# A nanobody against the C-terminal surface of an archaeal uridylate kinase

The surface covered by this nanobody lay toward the C-terminal end of an archaeal uridylate kinase, where lysine-rich loops border short strands and a few hydrophobic side chains. All structures and binding outcomes described here were computed, and none was measured.

Target sequence: MKIVIKIGGSLIQPGEEIDLELVSKYAEIIRRLKREGHQLVIVVGGGVIARKYIEAMRKLEAPESICDLLGIKITRLNAYILISAVGDDVYPKVPESLEEAISVFSMGKIVVMGGLQPGQSTNAVAALLAESIRADILVNATTVDGVYTAPPETPGAKKLAQVTTEQLMEIMRSSTEFKAGEYRLFDPLAILIVRRAKLLVKIVDGRNPQNVLKAIKGEKVGTTIIP

Starting nanobody: EVQLQASGGGFVQPGGSLRLSCAASGYSIRFLDMGWFRQAPGKEREFVSAILDYDGTTTYYADSVKGRFTISRDNSKNTVYLQMNSLRAEDTATYYCAPYVVDDDPRDEENYGYWGQGTQVTVSS

The two are predicted to dock like this:
Amino acid sequence: MKIVIKIGGSLIQPGEEIDLELVSKYAEIIRRLKREGHQLVIVVGGGVIARKYIEAMRKLEAPESICDLLGIKITRLNAYILISAVGDDVYPKVPESLEEAISVFSMGKIVVMGGLQPGQSTNAVAALLAESIRADILVNATTVDGVYTAPPETPGAKKLAQVTTEQLMEIMRSSTEFKAGEYRLFDPLAILIVRRAKLLVKIVDGRNPQNVLKAIKGEKVGTTIIP
Amino acid sequence: EVQLQASGGGFVQPGGSLRLSCAASGYSIRFLDMGWFRQAPGKEREFVSAILDYDGTTTYYADSVKGRFTISRDNSKNTVYLQMNSLRAEDTATYYCAPYVVDDDPRDEENYGYWGQGTQVTVSS
Repeated sequence: MKIVIKIGGSLIQPGEEIDLELVSKYAEIIRRLKREGHQLVIVVGGGVIARKYIEAMRKLEAPESICDLLGIKITRLNAYILISAVGDDVYPKVPESLEEAISVFSMGKIVVMGGLQPGQSTNAVAALLAESIRADILVNATTVDGVYTAPPETPGAKKLAQVTTEQLMEIMRSSTEFKAGEYRLFDPLAILIVRRAKLLVKIVDGRNPQNVLKAIKGEKVGTTIIP
Repeated sequence: EVQLQASGGGFVQPGGSLRLSCAASGYSIRFLDMGWFRQAPGKEREFVSAILDYDGTTTYYADSVKGRFTISRDNSKNTVYLQMNSLRAEDTATYYCAPYVVDDDPRDEENYGYWGQGTQVTVSS
């Protein structure tokens, strides 16, 4: 299969320290999928350190596009950590353009990368890569076990087995009026790309990396986005 | 909201077979989790079968239909089927298909979305 895996930066760096145990488990899964004959692109988010740097930049009144540039650099640092953990069969550089990523993918190497441009989330980058390589699945590994009708702490919130792109847009729009960081699973640009490309997307709890394997095998896990 | 269309009902003799269809206009059934429920006159709607996962590897059946009914996907026809064999009079009901939406017990109708129009199955001599 052609597979794109988005690994949330909060999985790699949930606090002040990098979770090397979880990074090692993801590296094992990536190597396993490669040995099984899959073609892989991994997109990594920024995590806690990216948020800390961006908040500092905002207090200094930096424009959002400049904050985004810094966030991109941090996602690429996280990508290098994962490249080092995977080792063999991975392209040893972090691609900084869509064209470079596609070229490396065509060579049969594992691609590990972070952000591309200001104004794009790593979710949008993952969706763009999935569209460009005609991926069979995009697995979004995050710190929640799926999409909820409202933030999980909200009374009456229910976990959804599946959600349309229209419903997901509405859920995400409502939650941006509240500071629900982990609940911002997909931004509008990422949702648009998923819909136009008819991408199969699964959002899974990435704190258990086996959920990525379950999603790829077609087992019931997390939330499925219906494009 | 995803809307599914049930069809294929009819009259059949006891011991006979019938295949129901559930179609999704505008969406690929490859990505849809869904279930079948039925309602006989004067009774509550009851669970029949569900198919979860995009390749249809996770299936559920009510005890009353296990071994007689089979749920499957046909991606080429964008349709989920319920094959009903060895039909009995107690299988007479209106059959509904609906998308499985809330990630909870697939036997509970409250976890499903739009129910649409059902299709009538009548098992009689």

Numbering is sequential along each chain and follows no antibody scheme. Residues numbered above 125 are the target's, and the rest are the binder's unless stated.

In the starting model, CDR3 ran along Lys158, Lys159, Ala161 and Gln162. CDR1 covered Thr164, Leu200, Ile226 and Pro227, while CDR2 met the turn from Ile216 to Lys220. Each mutant was made from, and compared with, the best design so far, called the reference.

## CDR3 and the Lys159 loop

The first mutant combined Val101 to Phe, Val102 to Glu and Asp103 to Val. Its predicted hold on the target was far looser than that of the starting design. These residues had made backbone hydrogen bonds to Ala161 and Lys159, a contact with Lys158 and a salt bridge to Lys159. Valine cannot form that bridge, but the mutant could not be placed reliably, so the cause remained uncertain.

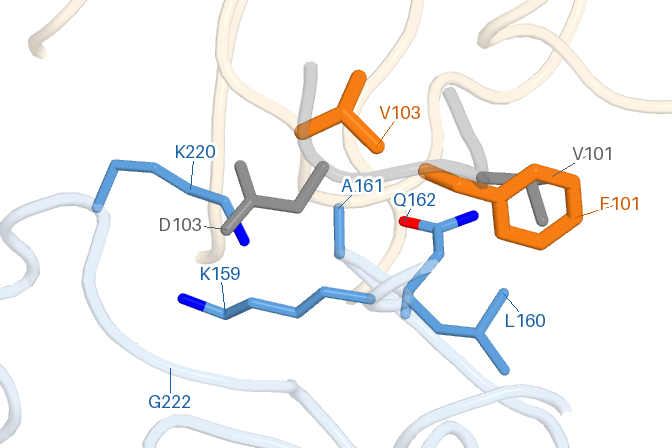
Val101 to Phe and Asp103 to Val, laid onto the earlier pose near Lys159 and Ala161, with old side chains gray, new ones orange and target residues blue. Dashes in these pictures mark polar contacts in a single prediction; a bond that most other predictions lack is treated as absent in the text.

With Leu32 to Ile, Tyr54 to Phe and Asp103 to Phe, the modelled interaction was roughly preserved. Phe103 gave up the salt bridge but kept the backbone bond to Lys159 and spread over Lys220, Val221 and Gly222, which may have compensated. Phe54, lacking a hydroxyl, lost the hydrogen bond to the Ile216 backbone, and Ile32 only grazed Ile226.

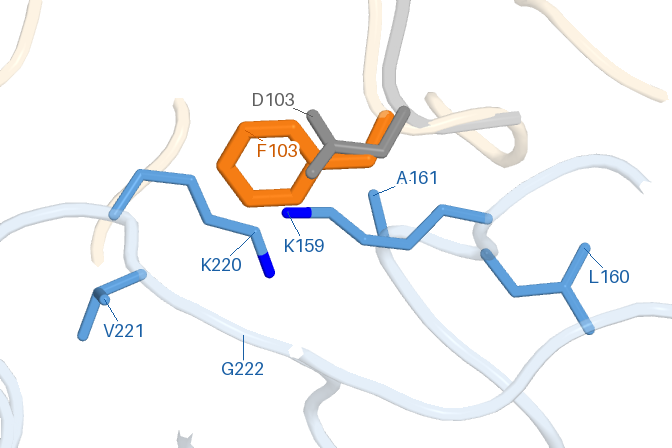
Asp103 to Phe beside Lys159, Ala161, Lys220 and Val221.

A mutant carrying Phe31 to Ser, Pro99 to Gln and Asp103 to Arg was predicted to bind far worse. No dependable pose emerged. Serine removed the ring that had covered Leu200 and Pro227, and arginine put a positive charge where Lys159 had found an acid. Either could have mattered, as could replacing the rigid proline near Gln162.

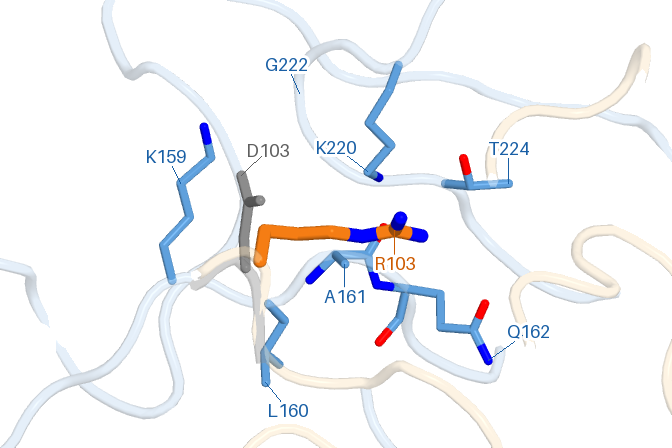
Asp103 to Arg, laid onto the earlier pose near Lys159 and Lys220.

## Around Gln162 and Gly218

Asp33 to Leu with Tyr54 to Trp gave a firmer predicted hold, and this mutant became the reference. Leu33 kept the backbone bond to Gln162 and rested against that residue. The salt bridge from Asp33 to Lys220 disappeared, but Lys220 now paired with Asp103 and touched Tyr100. Trp54 left Leu200 to lie along Ile216, Lys217 and Gly218, bonding backbone to backbone with the glycine. A broad ring plausibly suits the exposed main chain there, though neither mutation was tested alone.

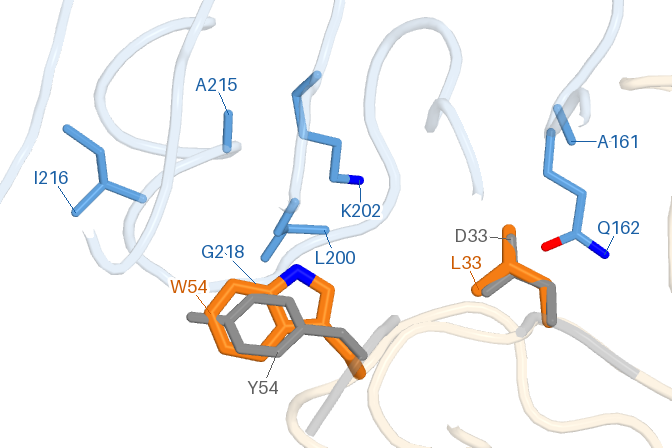
Tyr54 to Trp and Asp33 to Leu, with Ile216, Gly218, Ala161 and Gln162.

In the mutant with Asp55 to Asn and Val101 to Leu, the computed interaction was strengthened, and both mutations were carried forward. Leu101 added a backbone bond with Gln162 to the one with Ala161. Asn55 was as marginal a contact as the aspartate had been, although removing a negative charge near Glu219 may have helped. Elsewhere, Val2 and Leu32 settled against Ile226, and Tyr114 against Thr164.

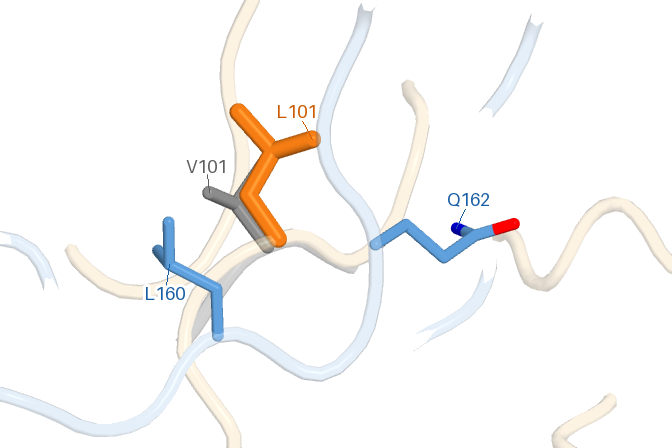
Val101 to Leu beside Leu160 and Gln162.

Tyr27 to His, Leu101 to Asn and Asp103 to Ser together were predicted to bind worse than this new reference. Ser103 retained the backbone bond to Lys159 but lost the salt bridges to Lys159 and Lys220, and it had little surface to offer in exchange. Asn101 dropped the bond to Gln162, while position 27 shifted from Pro227 to Ile226.

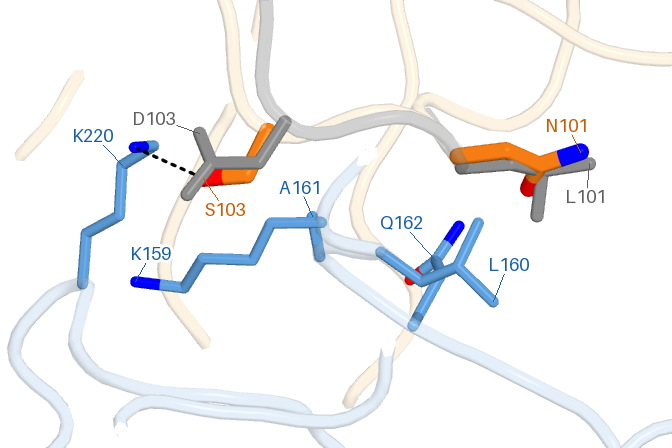
Asp103 to Ser and Leu101 to Asn, with Lys159, Gln162 and Lys220.

With Leu32 to Ile, Leu33 to Tyr and Asn55 to Gln, the predicted hold was neither firmer nor looser, and the reference stood. Tyr33 kept its contacts with Gln162 and reached far enough to hydrogen-bond to Thr224. Ile32 stayed on Ile226, and Gln55 leaned on Gly218. These gains may have been offset by the loss of the backbone bonds from Trp54 to Gly218 and from Leu101 to Gln162.

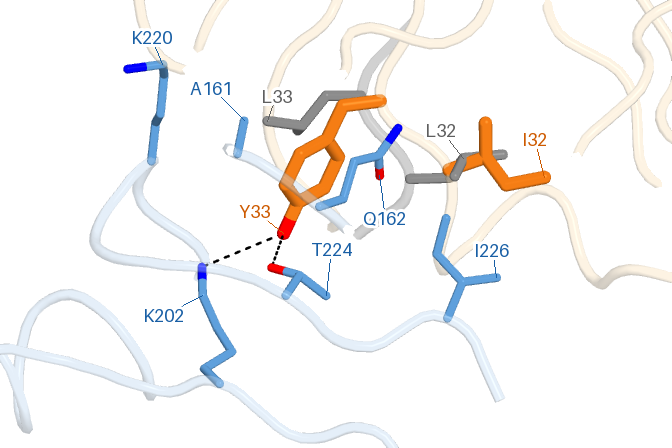
Leu33 to Tyr and Leu32 to Ile, with Gln162, Thr224 and Ile226.

## The Lys220 flank and the edges of the site

In the mutant with Gly26 to Phe, Leu32 to Pro and Leu52 to Ser, the modelled interaction was weakened. Phe26 found no lasting partner, and Pro32 still met Ile226. Ser52 hardly reached Lys220, which the leucine had covered, and Tyr100 also let go of that lysine. A lysine's long hydrocarbon stem offers a nonpolar surface, and uncovering it may have been costly.

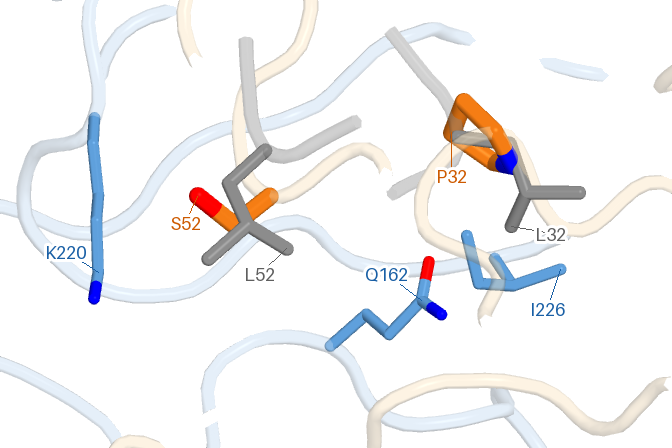
Leu32 to Pro and Leu52 to Ser, with Gln162, Lys220 and Ile226.

Leu33 to Pro, Val102 to Asn and Asn111 to Ser gave a mutant predicted to bind far worse. Its position on the target was unresolved. Proline has no amide hydrogen and restricts the main chain, so it may have disrupted the backbone bond to Gln162. Asparagine also replaced a nonpolar contact with Lys158, whereas Asn111 had made no consistent contact.

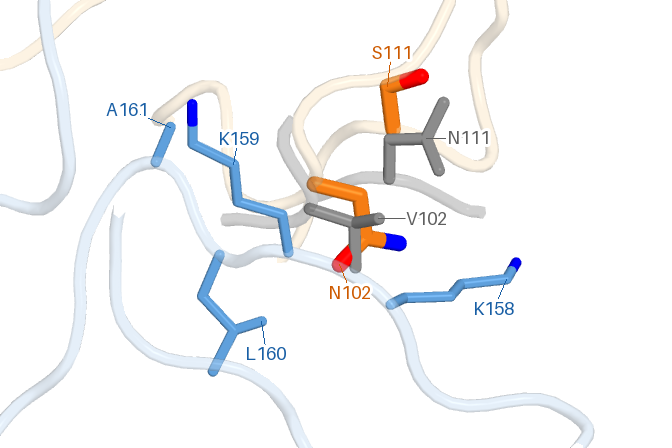
Val102 to Asn and Asn111 to Ser, shown with the target loop from Lys158 to Ala161.

Tyr27 to Lys with Leu33 to Asp loosened the predicted hold. Lys27 formed a salt bridge with Glu166 and a hydrogen bond to the Pro227 backbone, and Asp53 paired with Lys202. However, Asp33 kept only its backbone bond to Gln162 and did not recover its original bridge to Lys220. Trp54 and Leu101 lost their bonds to Gly218 and Gln162. The new charge pairs apparently did not make up for these central losses.

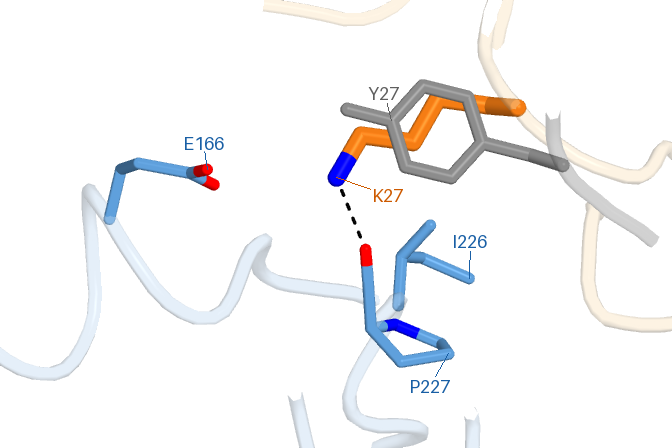
Tyr27 to Lys beside Glu166, Ile226 and Pro227.

With Trp54 to Asn, Val102 to Tyr and Asp103 to Phe, the computed interaction was greatly weakened. Asn54 still touched and bonded to Gly218, and Tyr102 added Leu160 to its contact with Lys158. Phe103 traded the salt bridges for contact with Lys220 and Val221, and Leu101 lost its bond to Gln162. Phe103 had been tolerated in an earlier mutant, so the other mutations may have contributed, or the acid may have mattered more once it also served Lys220.

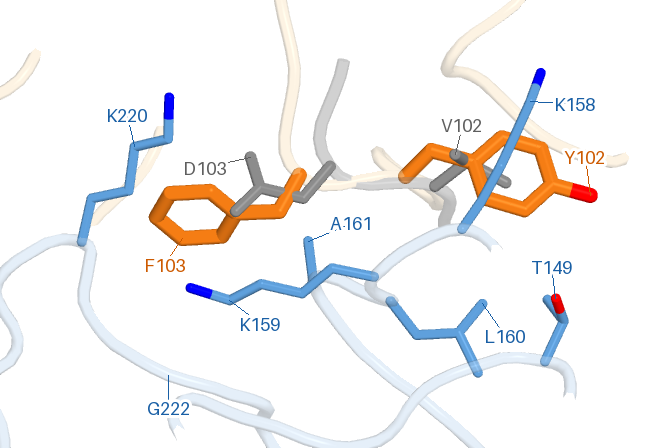
Asp103 to Phe and Val102 to Tyr, with Lys158, Lys159, Leu160 and Lys220.

## Ala161 and the neighbouring lysines

The mutant with Leu33 to Val, Leu52 to Asn and Tyr100 to Phe was predicted to bind far worse. No trustworthy complex was obtained. The original residues had together covered Ala161, Gln162 and Lys220, so all three mutations affected one small region, and their effects could not be separated.

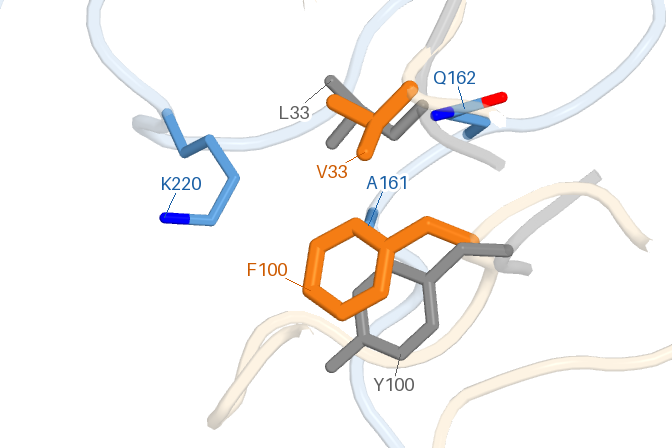
Tyr100 to Phe and Leu33 to Val, laid onto the earlier pose near Ala161, Gln162 and Lys220.

Leu33 to Ile with Tyr100 to His also gave a far looser predicted hold. Ile33 reproduced leucine's contacts with Gln162. His100 kept its backbone bond to Gln162 but no longer lay against Ala161 or Lys220. That pointed to the loss of tyrosine, although a β-branched residue at position 33 could have carried a cost of its own.

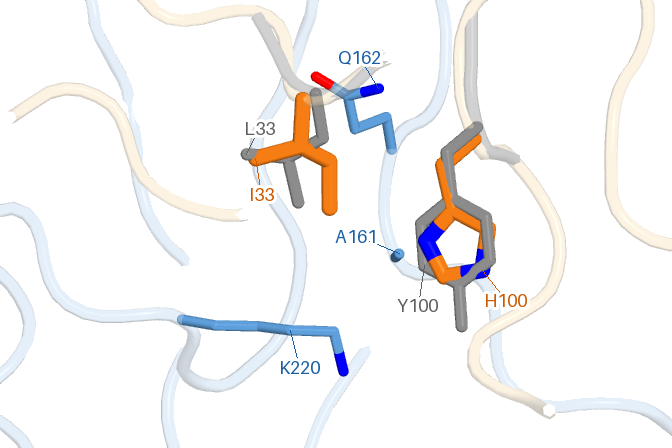
Tyr100 to His and Leu33 to Ile, with Ala161, Gln162 and Lys220.

In the mutant with Leu52 to Gly and Trp54 to Tyr, the modelled interaction was sharply weakened. Tyr54 kept the Gly218 bond, reached Lys202 and hydrogen-bonded to Thr224. Gly52, however, left Lys220 almost untouched, and Asp53 slipped off Glu219. As with the earlier serine, stripping the cover from Lys220 was a plausible cause, and glycine may also have made the loop more mobile.

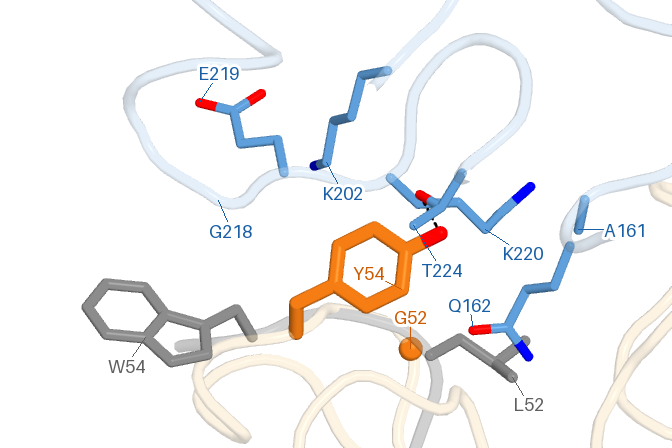
Trp54 to Tyr and Leu52 to Gly, with Lys202, Gly218, Lys220 and Thr224.

Leu33 to Pro with Val102 to Ile was predicted to bind far worse. Ile102 met Lys158 just as valine had. Pro33 lost the backbone bond to Gln162 and only brushed the target, while Leu101 lost its own bond to Gln162 and Tyr100 left Lys220. Proline was therefore the likelier cause.

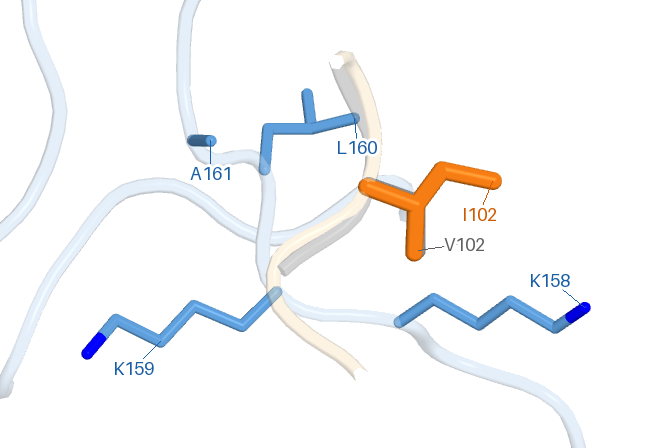
Val102 to Ile beside Lys158, Lys159, Leu160 and Ala161.

With Ser28 to Thr, Leu33 to His and Asp104 to Glu, the predicted hold was firmer, and this mutant became the reference. His33 retained the Gln162 bond, added a hydrogen bond to the Ala161 backbone and fitted against Ala161, Gln162 and Lys220, a mixed surface suited to a polar ring. Glu104, one carbon longer than aspartate, formed a salt bridge with Lys158 where there had been no stable contact. Thr28 only skimmed Lys198, and Phe31 moved from Leu200 onto Gln162, Thr164 and Ile226. His33 and Glu104 were both plausible contributors.

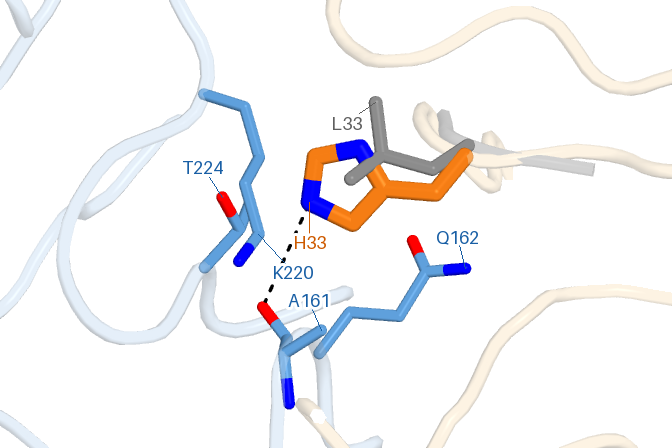
Leu33 to His among Ala161, Gln162, Lys220 and Thr224.

In the mutant with His33 to Leu, Trp54 to Phe and Asp103 to Phe, the computed interaction was much weaker. Leu33 lost the Ala161 hydrogen bond and the Lys220 contact. Phe54 moved from Lys217 toward Ile137 and Leu200. Phe103 again gave up the salt bridges, and Asp53 lost its bridge to Lys202. The added nonpolar contacts apparently could not replace these polar ones.

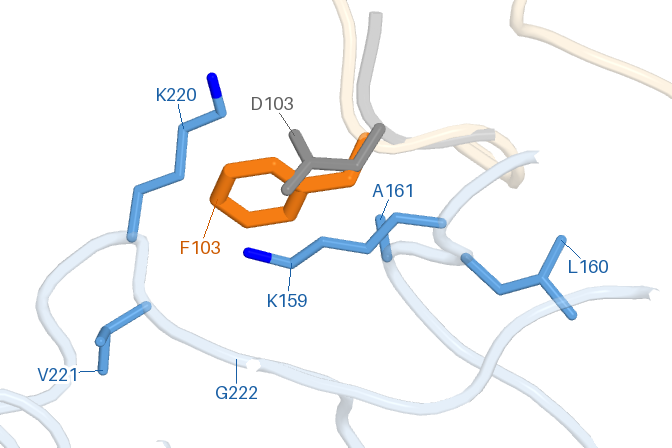
Asp103 to Phe beside Lys159, Ala161, Lys220 and Val221.

## What the target wants from a binder

The best design was the mutant that introduced Thr28, His33 and Glu104, on top of the inherited Trp54, Asn55 and Leu101. It was predicted to bind far better than the starting nanobody, with moderate confidence in the modelled interface.

Best design: EVQLQASGGGFVQPGGSLRLSCAASGYTIRFLHMGWFRQAPGKEREFVSAILDWNGTTTYYADSVKGRFTISRDNSKNTVYLQMNSLRAEDTATYYCAPYLVDEDPRDEENYGYWGQGTQVTVSS

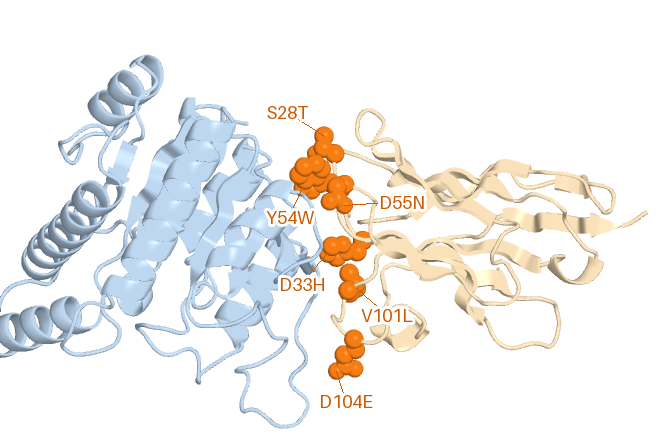
The whole final complex, with the target pale blue, the binder pale orange and side chains that differ from the start as orange spheres.

Because mutations always came in groups, preferences at single positions remained inferences. The predictions favored a core of backbone hydrogen bonds from binder positions 32, 33, 100, 101 and 103 to the target's Lys159, Ala161 and Gln162. Within it they favored histidine at 33, tyrosine at 100 and leucine at 101, with valine at 102 against Lys158.

Around that core, they favored acids facing the lysines: Asp103 for Lys159 and Lys220, Glu104 for Lys158 and Asp53 for Lys202. They also favored Leu52 against Lys220, a broad Trp54 and a neutral Asn55 at Lys217 and Gly218, and Phe31 over Thr164 and Ile226.

The predictions weighed against proline at 33, and less clearly against valine or isoleucine there. They also disfavored small or polar residues at 52 and any tested replacement of Tyr100 or Val102. Removing the acid at 103 was tolerated only once, with phenylalanine in the starting background. New contacts at the rim did not improve predicted binding when central backbone bonds were lost along with them.